Substitutions in a nanobody modelled against PhoB

The target is the phosphate regulon transcriptional regulatory protein PhoB from Nitrospira sp., possibly just one domain of it.

Target sequence: MDLTCHEVLVNGHAVDLTPREFQILKQFLESPRRVFSRQEMFNRVWGEGYALEEHALDVHIHSLRQKIEQNPASPTCLLTVRGVGYKLRG

Starting nanobody, numbered sequentially along the chain: QVQLQESGGGLVQPGGSLRLSCAASGSISDIDALGWYRQAPGKQREQVATISSIGIILYADSVKGRFTISRDNAKNTVYLQMNSLKPEDTAVYYCNAKNYRGGGRTDQSWGQGTQVTVSS

Backbone model:
Amino acid sequence: MDLTCHEVLVNGHAVDLTPREFQILKQFLESPRRVFSRQEMFNRVWGEGYALEEHALDVHIHSLRQKIEQNPASPTCLLTVRGVGYKLRG
Amino acid sequence: QVQLQESGGGLVQPGGSLRLSCAASGSISDIDALGWYRQAPGKQREQVATISSIGIILYADSVKGRFTISRDNAKNTVYLQMNSLKPEDTAVYYCNAKNYRGGGRTDQSWGQGTQVTVSS
């Protein structure tokens, strides 16, 4: 694959996202700073007709953090809202 | 809500370049996400480029490597530099601003659009 064809930049640096990661990030950017529950984000990205697998979203959030956070262990952009879900800071 | 006014559209030959500008009525430094969308005849409006307040930029696959979004907070202006234009880029281009309002609400502002036509 030609790496010069990137769809995402983070602070000026190209980042390769899987199609699923891209769709999740796009959802966050269409409603910036909104807290999405795991069920709500899953429904928007996987579709409402599928069985909920909450840990599937968590895996993708973890992978996204590895790619967009300066320090994935201490995220500042893609945040957990304890007991509720996730949000993109802004 | 901020008011947005696009300019810079026009007629250009394939392979040419255009620079679109979007002037905002107020500060863009606090806007959560700014972007460009386009709508070709008979098609739905599609996202072209988005720039967030936290330094994330997204491009549609069809324009990556050819278009560059940027902003100038001092001038309250968002730009779209369009290079290597193709007839498929022909559309009305709209500027968009998004702000979170709390309670799960996002306010959006749209410009009136500027026509880009790529034709020999």

Nothing here is measured in a lab: the structures are computed, and every outcome is a prediction.

The first mutant combines Tyr59Leu in CDR2 with Lys98Tyr and Gly104Arg in CDR3. Think of it as a predicted downgrade from the starting design, our baseline. Leu59 keeps a backbone hydrogen bond to target Glu7 but loses the tyrosine's contact with target Leu9. Tyr98 gives up the lysine's salt bridge to target Glu30, and Arg104 finds no lasting partner. The binder also shifts, so no single loss can be blamed.

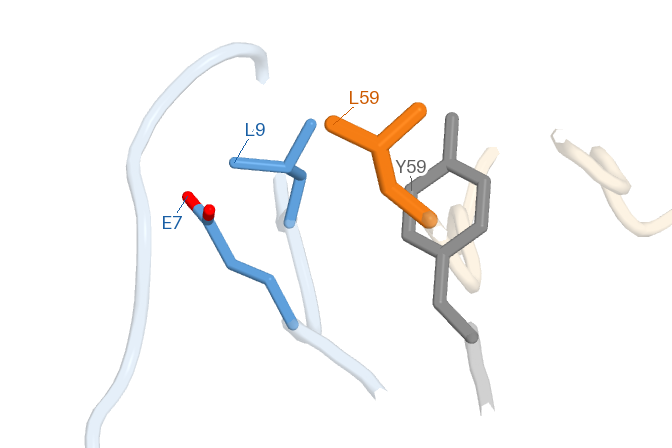
Tyr59Leu beside target Glu7 and Leu9, with the old side chain gray, the new one orange and target residues blue. Dashes in these pictures mark polar contacts in a single prediction; the text counts only contacts that most of the models share.

Next come Ser53Gly, Gly55Pro and Tyr59Leu, all in CDR2. Our calculations indicate that together they strongly disfavor complex formation. The backbone hydrogen bonds from positions 55 and 59 to target Asn11 and Glu7 survive. However, Leu59 again misses target Leu9, binder Ile54 loses target Arg89 and Gly90, and binder Ile56 loses target Leu88. Trading a flexible glycine for a rigid proline may distort the loop, though its share is unknown.

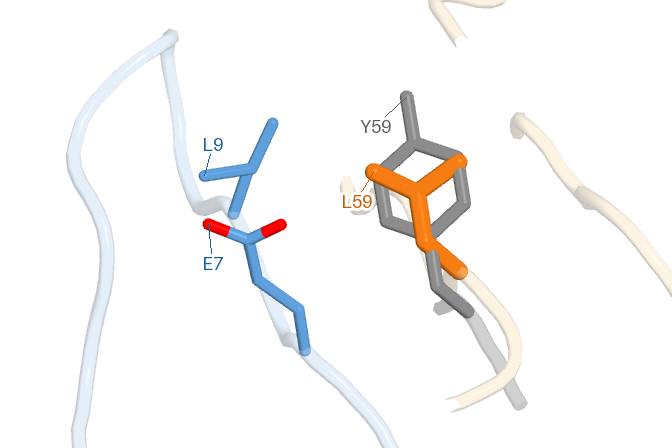
Tyr59Leu with target Glu7 and Leu9.

Ser52Ala with Leu58Glu, both in CDR2, is a large predicted regression from the baseline. The binder can no longer be placed reliably. Ser52 only grazes target Leu29, whereas Leu58 rests against Phe22, Lys26 and Leu29 on a target helix. Burying a carboxylate on that largely nonpolar surface is the likelier problem, since it must shed water to fit.

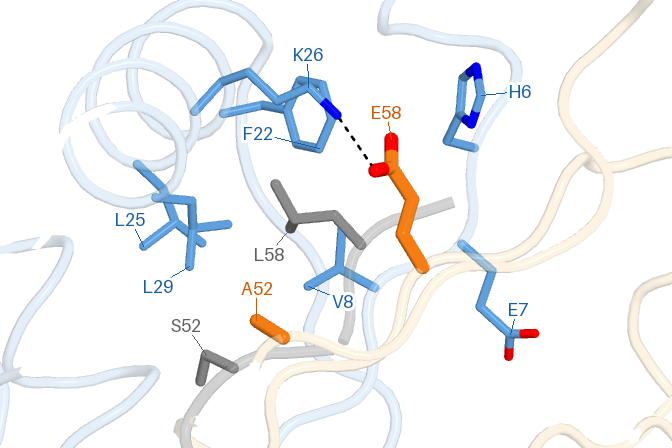
Leu58Glu and Ser52Ala, with target residues including Phe22, Lys26 and Leu29.

With Leu58Ile alone, predicted affinity goes up. Isoleucine keeps the leucine's three partners and adds target Val8 and Leu25, spanning the helix and a neighboring strand. The two side chains are equal in size and similarly hydrophobic, but isoleucine branches closer to the backbone, which seems to suit this surface. This mutant becomes the baseline.

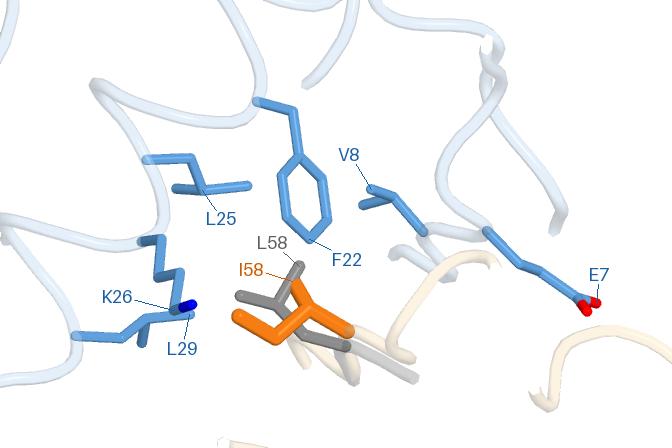
Leu58Ile among target Val8, Phe22, Leu25, Lys26 and Leu29.

In the Ser52Met and Lys98Tyr mutant, binding is predicted to be far weaker than in the baseline. No dependable placement emerges, so we can reason only from the old contacts. Methionine needs more room than the serine beside target Leu29. Tyrosine cannot reproduce the charge pairing between binder Lys98 and target Glu30, whose loss also accompanies the first mutant's decline.

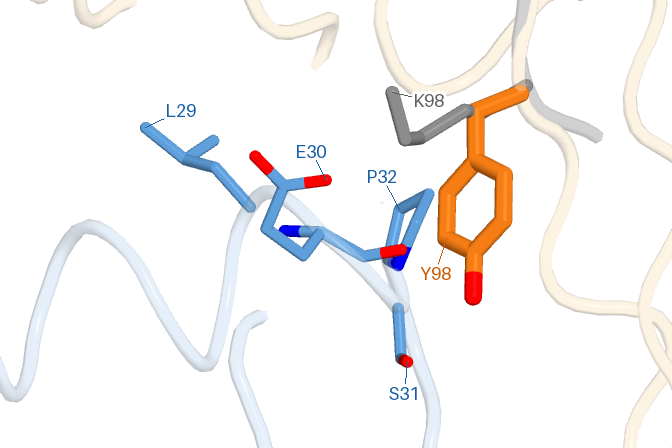
Lys98Tyr near target Glu30 and Pro32, with the mutant laid onto the earlier design's pose.

Think of Ile54Tyr, Ile57Thr and Gly104Arg together as a large downgrade to predicted binding. The model cannot settle on a complex. In the baseline, CDR2's Ile54 nestles against target Cys77, Leu88, Arg89 and Gly90, Ile57 lies on target Leu9, and the Gly104 backbone hydrogen-bonds to target Arg34. A bulky ring, a smaller polar group and a positive charge near arginine could each disturb those arrangements.

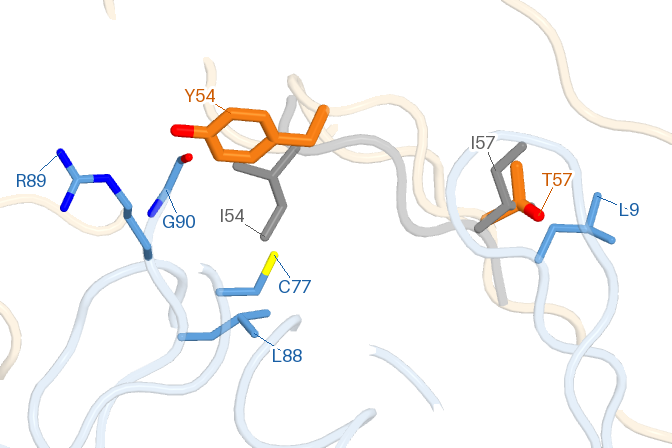
Ile54Tyr and Ile57Thr with target Leu9, Cys77, Leu88, Arg89 and Gly90, the mutant laid onto the earlier design's pose.

Our calculations indicate that Ser52Met, Ser53Thr and Thr106Tyr jointly work strongly against complex formation. The binder's position becomes uncertain. The two serines lightly brush target Leu29 and Gly90, and Thr106 in CDR3 touches target Ser31. All three replacements are larger, so crowding is possible. Ser52Met has now appeared in two poor mutants, but always with other substitutions.

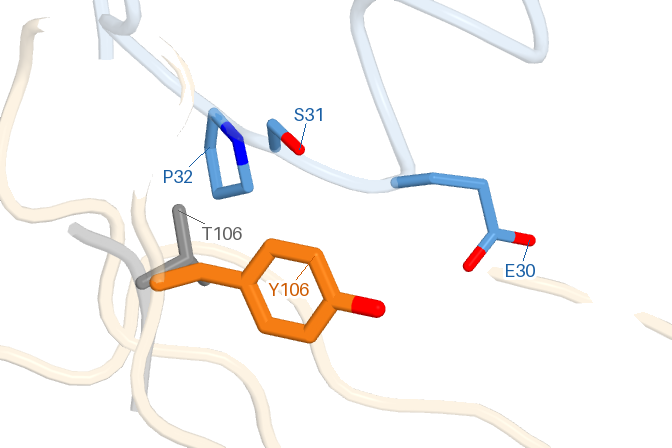
Thr106Tyr near target Glu30, Ser31 and Pro32, with the mutant laid onto the earlier design's pose.

Ser53Gly with Ile58Thr marks a steep predicted regression from the baseline. Again there is no trustworthy arrangement to inspect. Threonine branches like isoleucine but is smaller and carries a hydroxyl, so it probably covers target Val8, Phe22, Leu25 and Leu29 poorly. That fits the Leu58Glu result, although glycine at 53 may also loosen the loop.

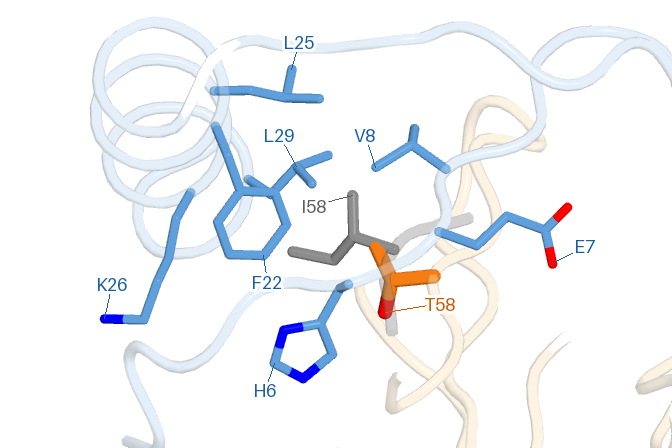
Ile58Thr with target residues including Val8, Phe22, Leu25 and Leu29.

For Ile56Ser with Ile57Leu, predicted affinity drops sharply. The model offers no reliable docking. In the baseline, these CDR2 isoleucines contact target leucines: Ile56 meets Leu25 and Leu88, and Ile57 meets Leu9. Serine removes most of the hydrophobic surface at 56, making it the stronger suspect, but position 58 shows that even exchanging leucine and isoleucine can matter.

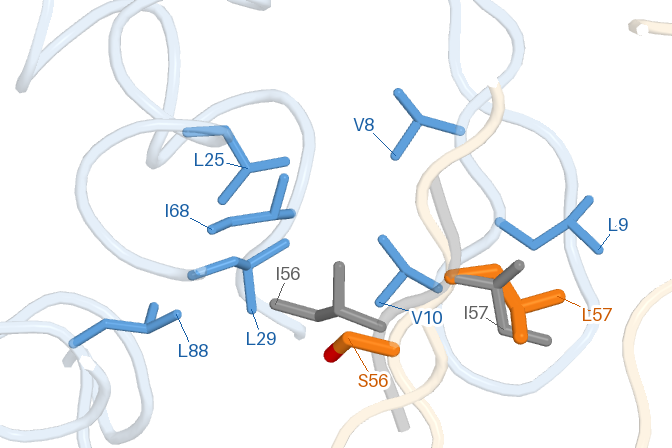
Ile56Ser and Ile57Leu near target Leu9, Leu25 and Leu88, with the mutant laid onto the earlier design's pose.

In the Arg105Gly mutant, modelled binding is weaker than in the baseline. Neither residue at this CDR3 position holds a lasting contact with the target, so local contacts do not explain the result. Elsewhere, a couple of contacts appear, while the hydrogen bonds from binder Tyr37 to target Glu30 and from binder Gly55 to target Asn11 disappear. The effect may be indirect.

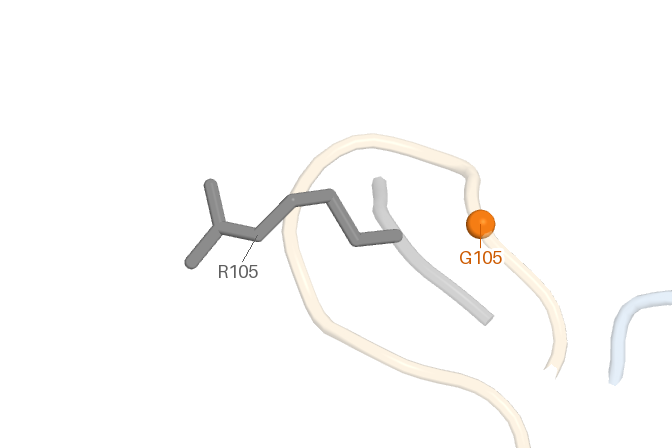
Arg105Gly, with no target residue close enough to be drawn.

Think of Gly55Phe as a major predicted downgrade. Phe55 keeps the backbone hydrogen bond to target Asn11, but its ring gains no partner. Binder Ile56 trades target Leu88 for Leu29, and the framework residues Tyr37 and Gln47 lose target Glu30 and Lys26. Glycine allows backbone angles that other residues resist, and the poor showing of both phenylalanine and proline suggests that CDR2 needs this freedom.

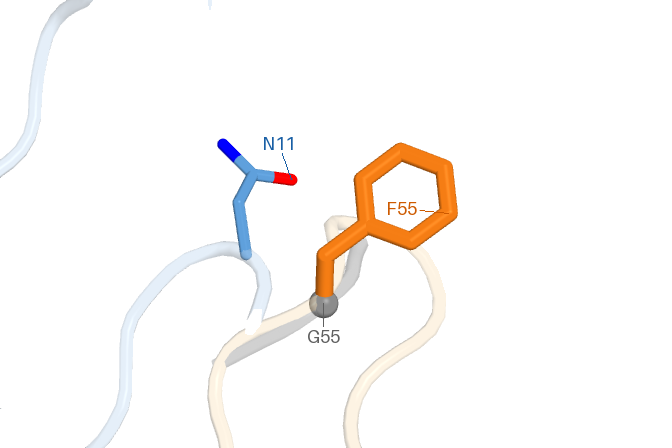
Gly55Phe beside target Asn11.

Our calculations indicate that Tyr100Phe, in CDR3, strongly disfavors the complex. Tyr100 lies against target Arg33 and Arg34, whereas Phe100 sits by target Leu29, Glu30 and Pro32. The hydrogen bond from binder Tyr37 to target Glu30 is also lost. Only a hydroxyl has been removed, so the more polar ring may be better suited to the arginine-bearing loop, although no specific hydrogen bond accounts for this.

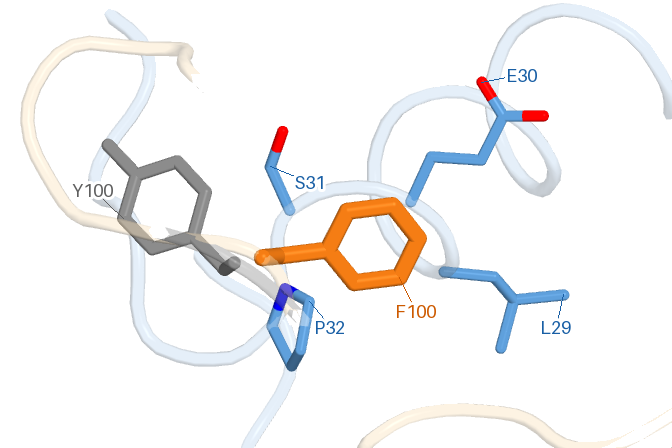
Tyr100Phe with target Leu29, Glu30, Ser31 and Pro32, the old binder laid onto the new pose.

Gly104Asp with Arg105Gly is a predicted improvement on the baseline. Where Gly104 offers target Arg34 a backbone hydrogen bond, Asp104 lies against it and forms a salt bridge. Gly105 still has no partner. Because Arg105Gly alone is unfavorable, the gain points to the aspartate, at least alongside Gly105. Charge complementarity would also fit the poor results of both Gly104Arg mutants. Both substitutions enter the baseline.

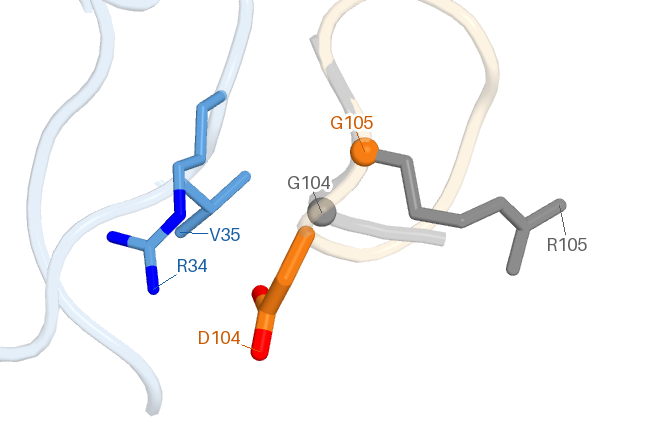
Gly104Asp and Arg105Gly with target Arg34 and Val35.

With Ser52Arg, Ile57Asp and Tyr100Arg, predicted affinity falls a long way. Arg52 gains a hydrogen bond to the backbone of target Leu29. However, Asp57 keeps only its backbone bond to target Leu9, losing the side-chain contact, and Arg100 brings positive charge close to target Arg33. The binder shifts, and its Ile56 leaves target Leu25. One new hydrogen bond apparently cannot offset the rest.

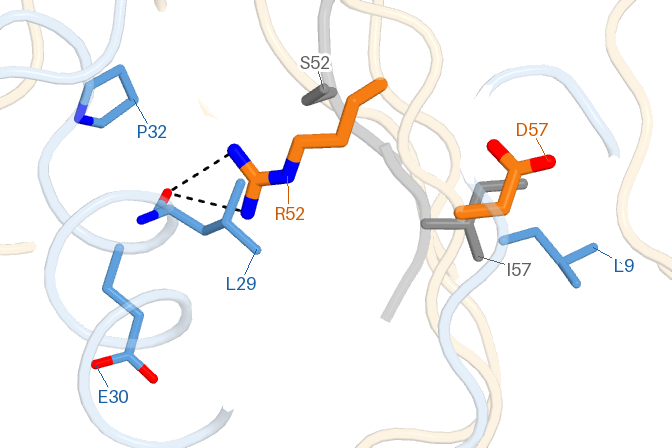
Ile57Asp and Ser52Arg with target Leu9, Leu29, Glu30 and Pro32.

In the mutant carrying Leu34Met, Ser53Lys and Gln108Asp, binding is predicted to be stronger than in the baseline. Positions 34 in CDR1 and 108 in CDR3 make no lasting target contact before or after. Lys53 rests on target Gly90, replacing the serine's hydrogen bond to that backbone, and approaches the like-charged target Arg33. Binder Lys98 gains a hydrogen bond to the backbone of target Glu30, and binder Thr106 meets target Pro32, while CDR2 loses some packing. These mixed changes do not clearly explain the gain, and no substitution can be credited alone. All three are carried forward.

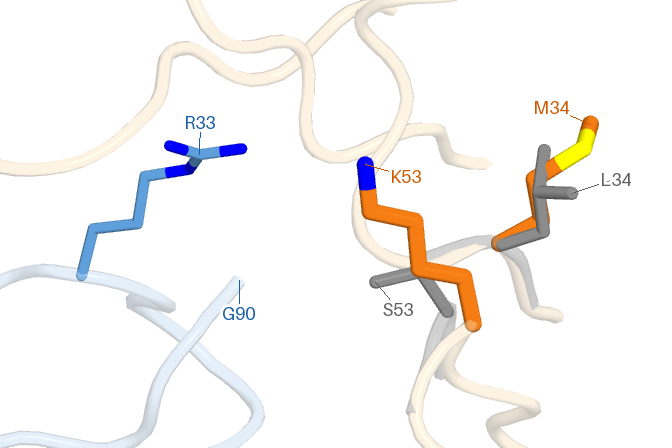
Ser53Lys and Leu34Met with target Arg33 and Gly90.

Think of Asp32Met, in CDR1, as a large downgrade to predicted binding. Methionine touches the same target residues as aspartate, namely Pro32, Arg33 and Gly90, but cannot form the salt bridge to Arg33. Binder Lys98 also loses its hydrogen bond to the target backbone. With the local packing preserved, the negative charge is probably what matters.

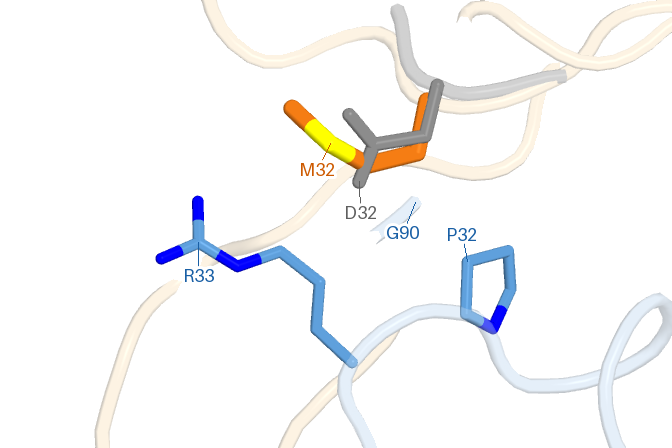
Asp32Met with target Pro32, Arg33 and Gly90.

Our calculations indicate that Tyr100Phe, made on this newer baseline, disfavors complex formation. This time the ring stays against target Arg33, and the decline is smaller than before. The visible loss is the hydrogen bond from binder Lys98 to the backbone of target Glu30. Tyrosine is preferred in both backgrounds, though the contacts leave the hydroxyl's exact role unclear.

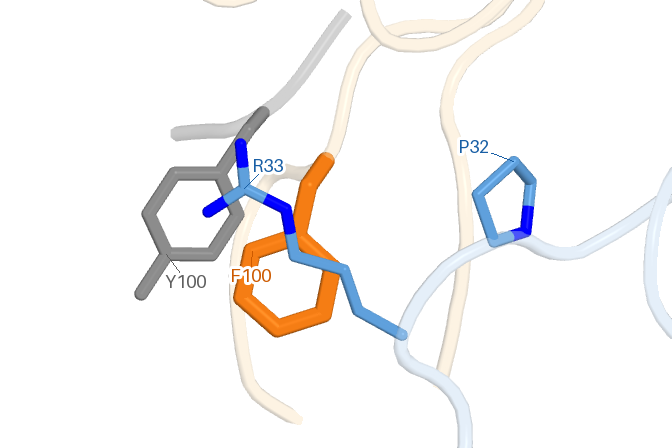
Tyr100Phe with target Pro32 and Arg33.

The best design overall carries Leu34Met, Ser53Lys, Leu58Ile, Gly104Asp, Arg105Gly and Gln108Asp. It is predicted to bind far better than the starting design, and its interface is modelled with confidence.

Final sequence: QVQLQESGGGLVQPGGSLRLSCAASGSISDIDAMGWYRQAPGKQREQVATISKIGIIIYADSVKGRFTISRDNAKNTVYLQMNSLKPEDTAVYYCNAKNYRGGDGTDDSWGQGTQVTVSS

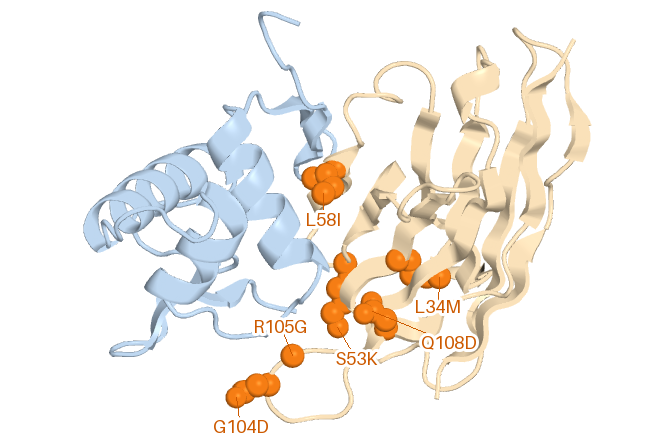
The final complex, with the target pale blue, the binder pale orange and side chains that differ from the start shown as orange spheres.

For this target, the predictions favor a hydrophobic CDR2 whose backbone hydrogen-bonds through positions 55, 57 and 59 to target Asn11, Leu9 and Glu7. Glycine suits position 55, and isoleucine improves on leucine at 58, against target Val8, Phe22 and Leu29. Isoleucines at 54, 56 and 57 and tyrosine at 59 also look worth keeping, although they are changed only in combinations.

Around the target's charged residues, the predictions favor binder Asp32 opposite Arg33, binder Tyr100 against that same arginine and, less certainly, binder Lys98 opposite Glu30. Aspartate at 104 helps when introduced near target Arg34, though its salt bridge is not among the final model's steady contacts. The changes to avoid are polar or charged replacements for the CDR2 isoleucines, bulk or rigidity at 55, and loss of the charge at 32 or the hydroxyl at 100. Bulky residues at 52 and arginine at 104 are also suspect, but appear only alongside other substitutions.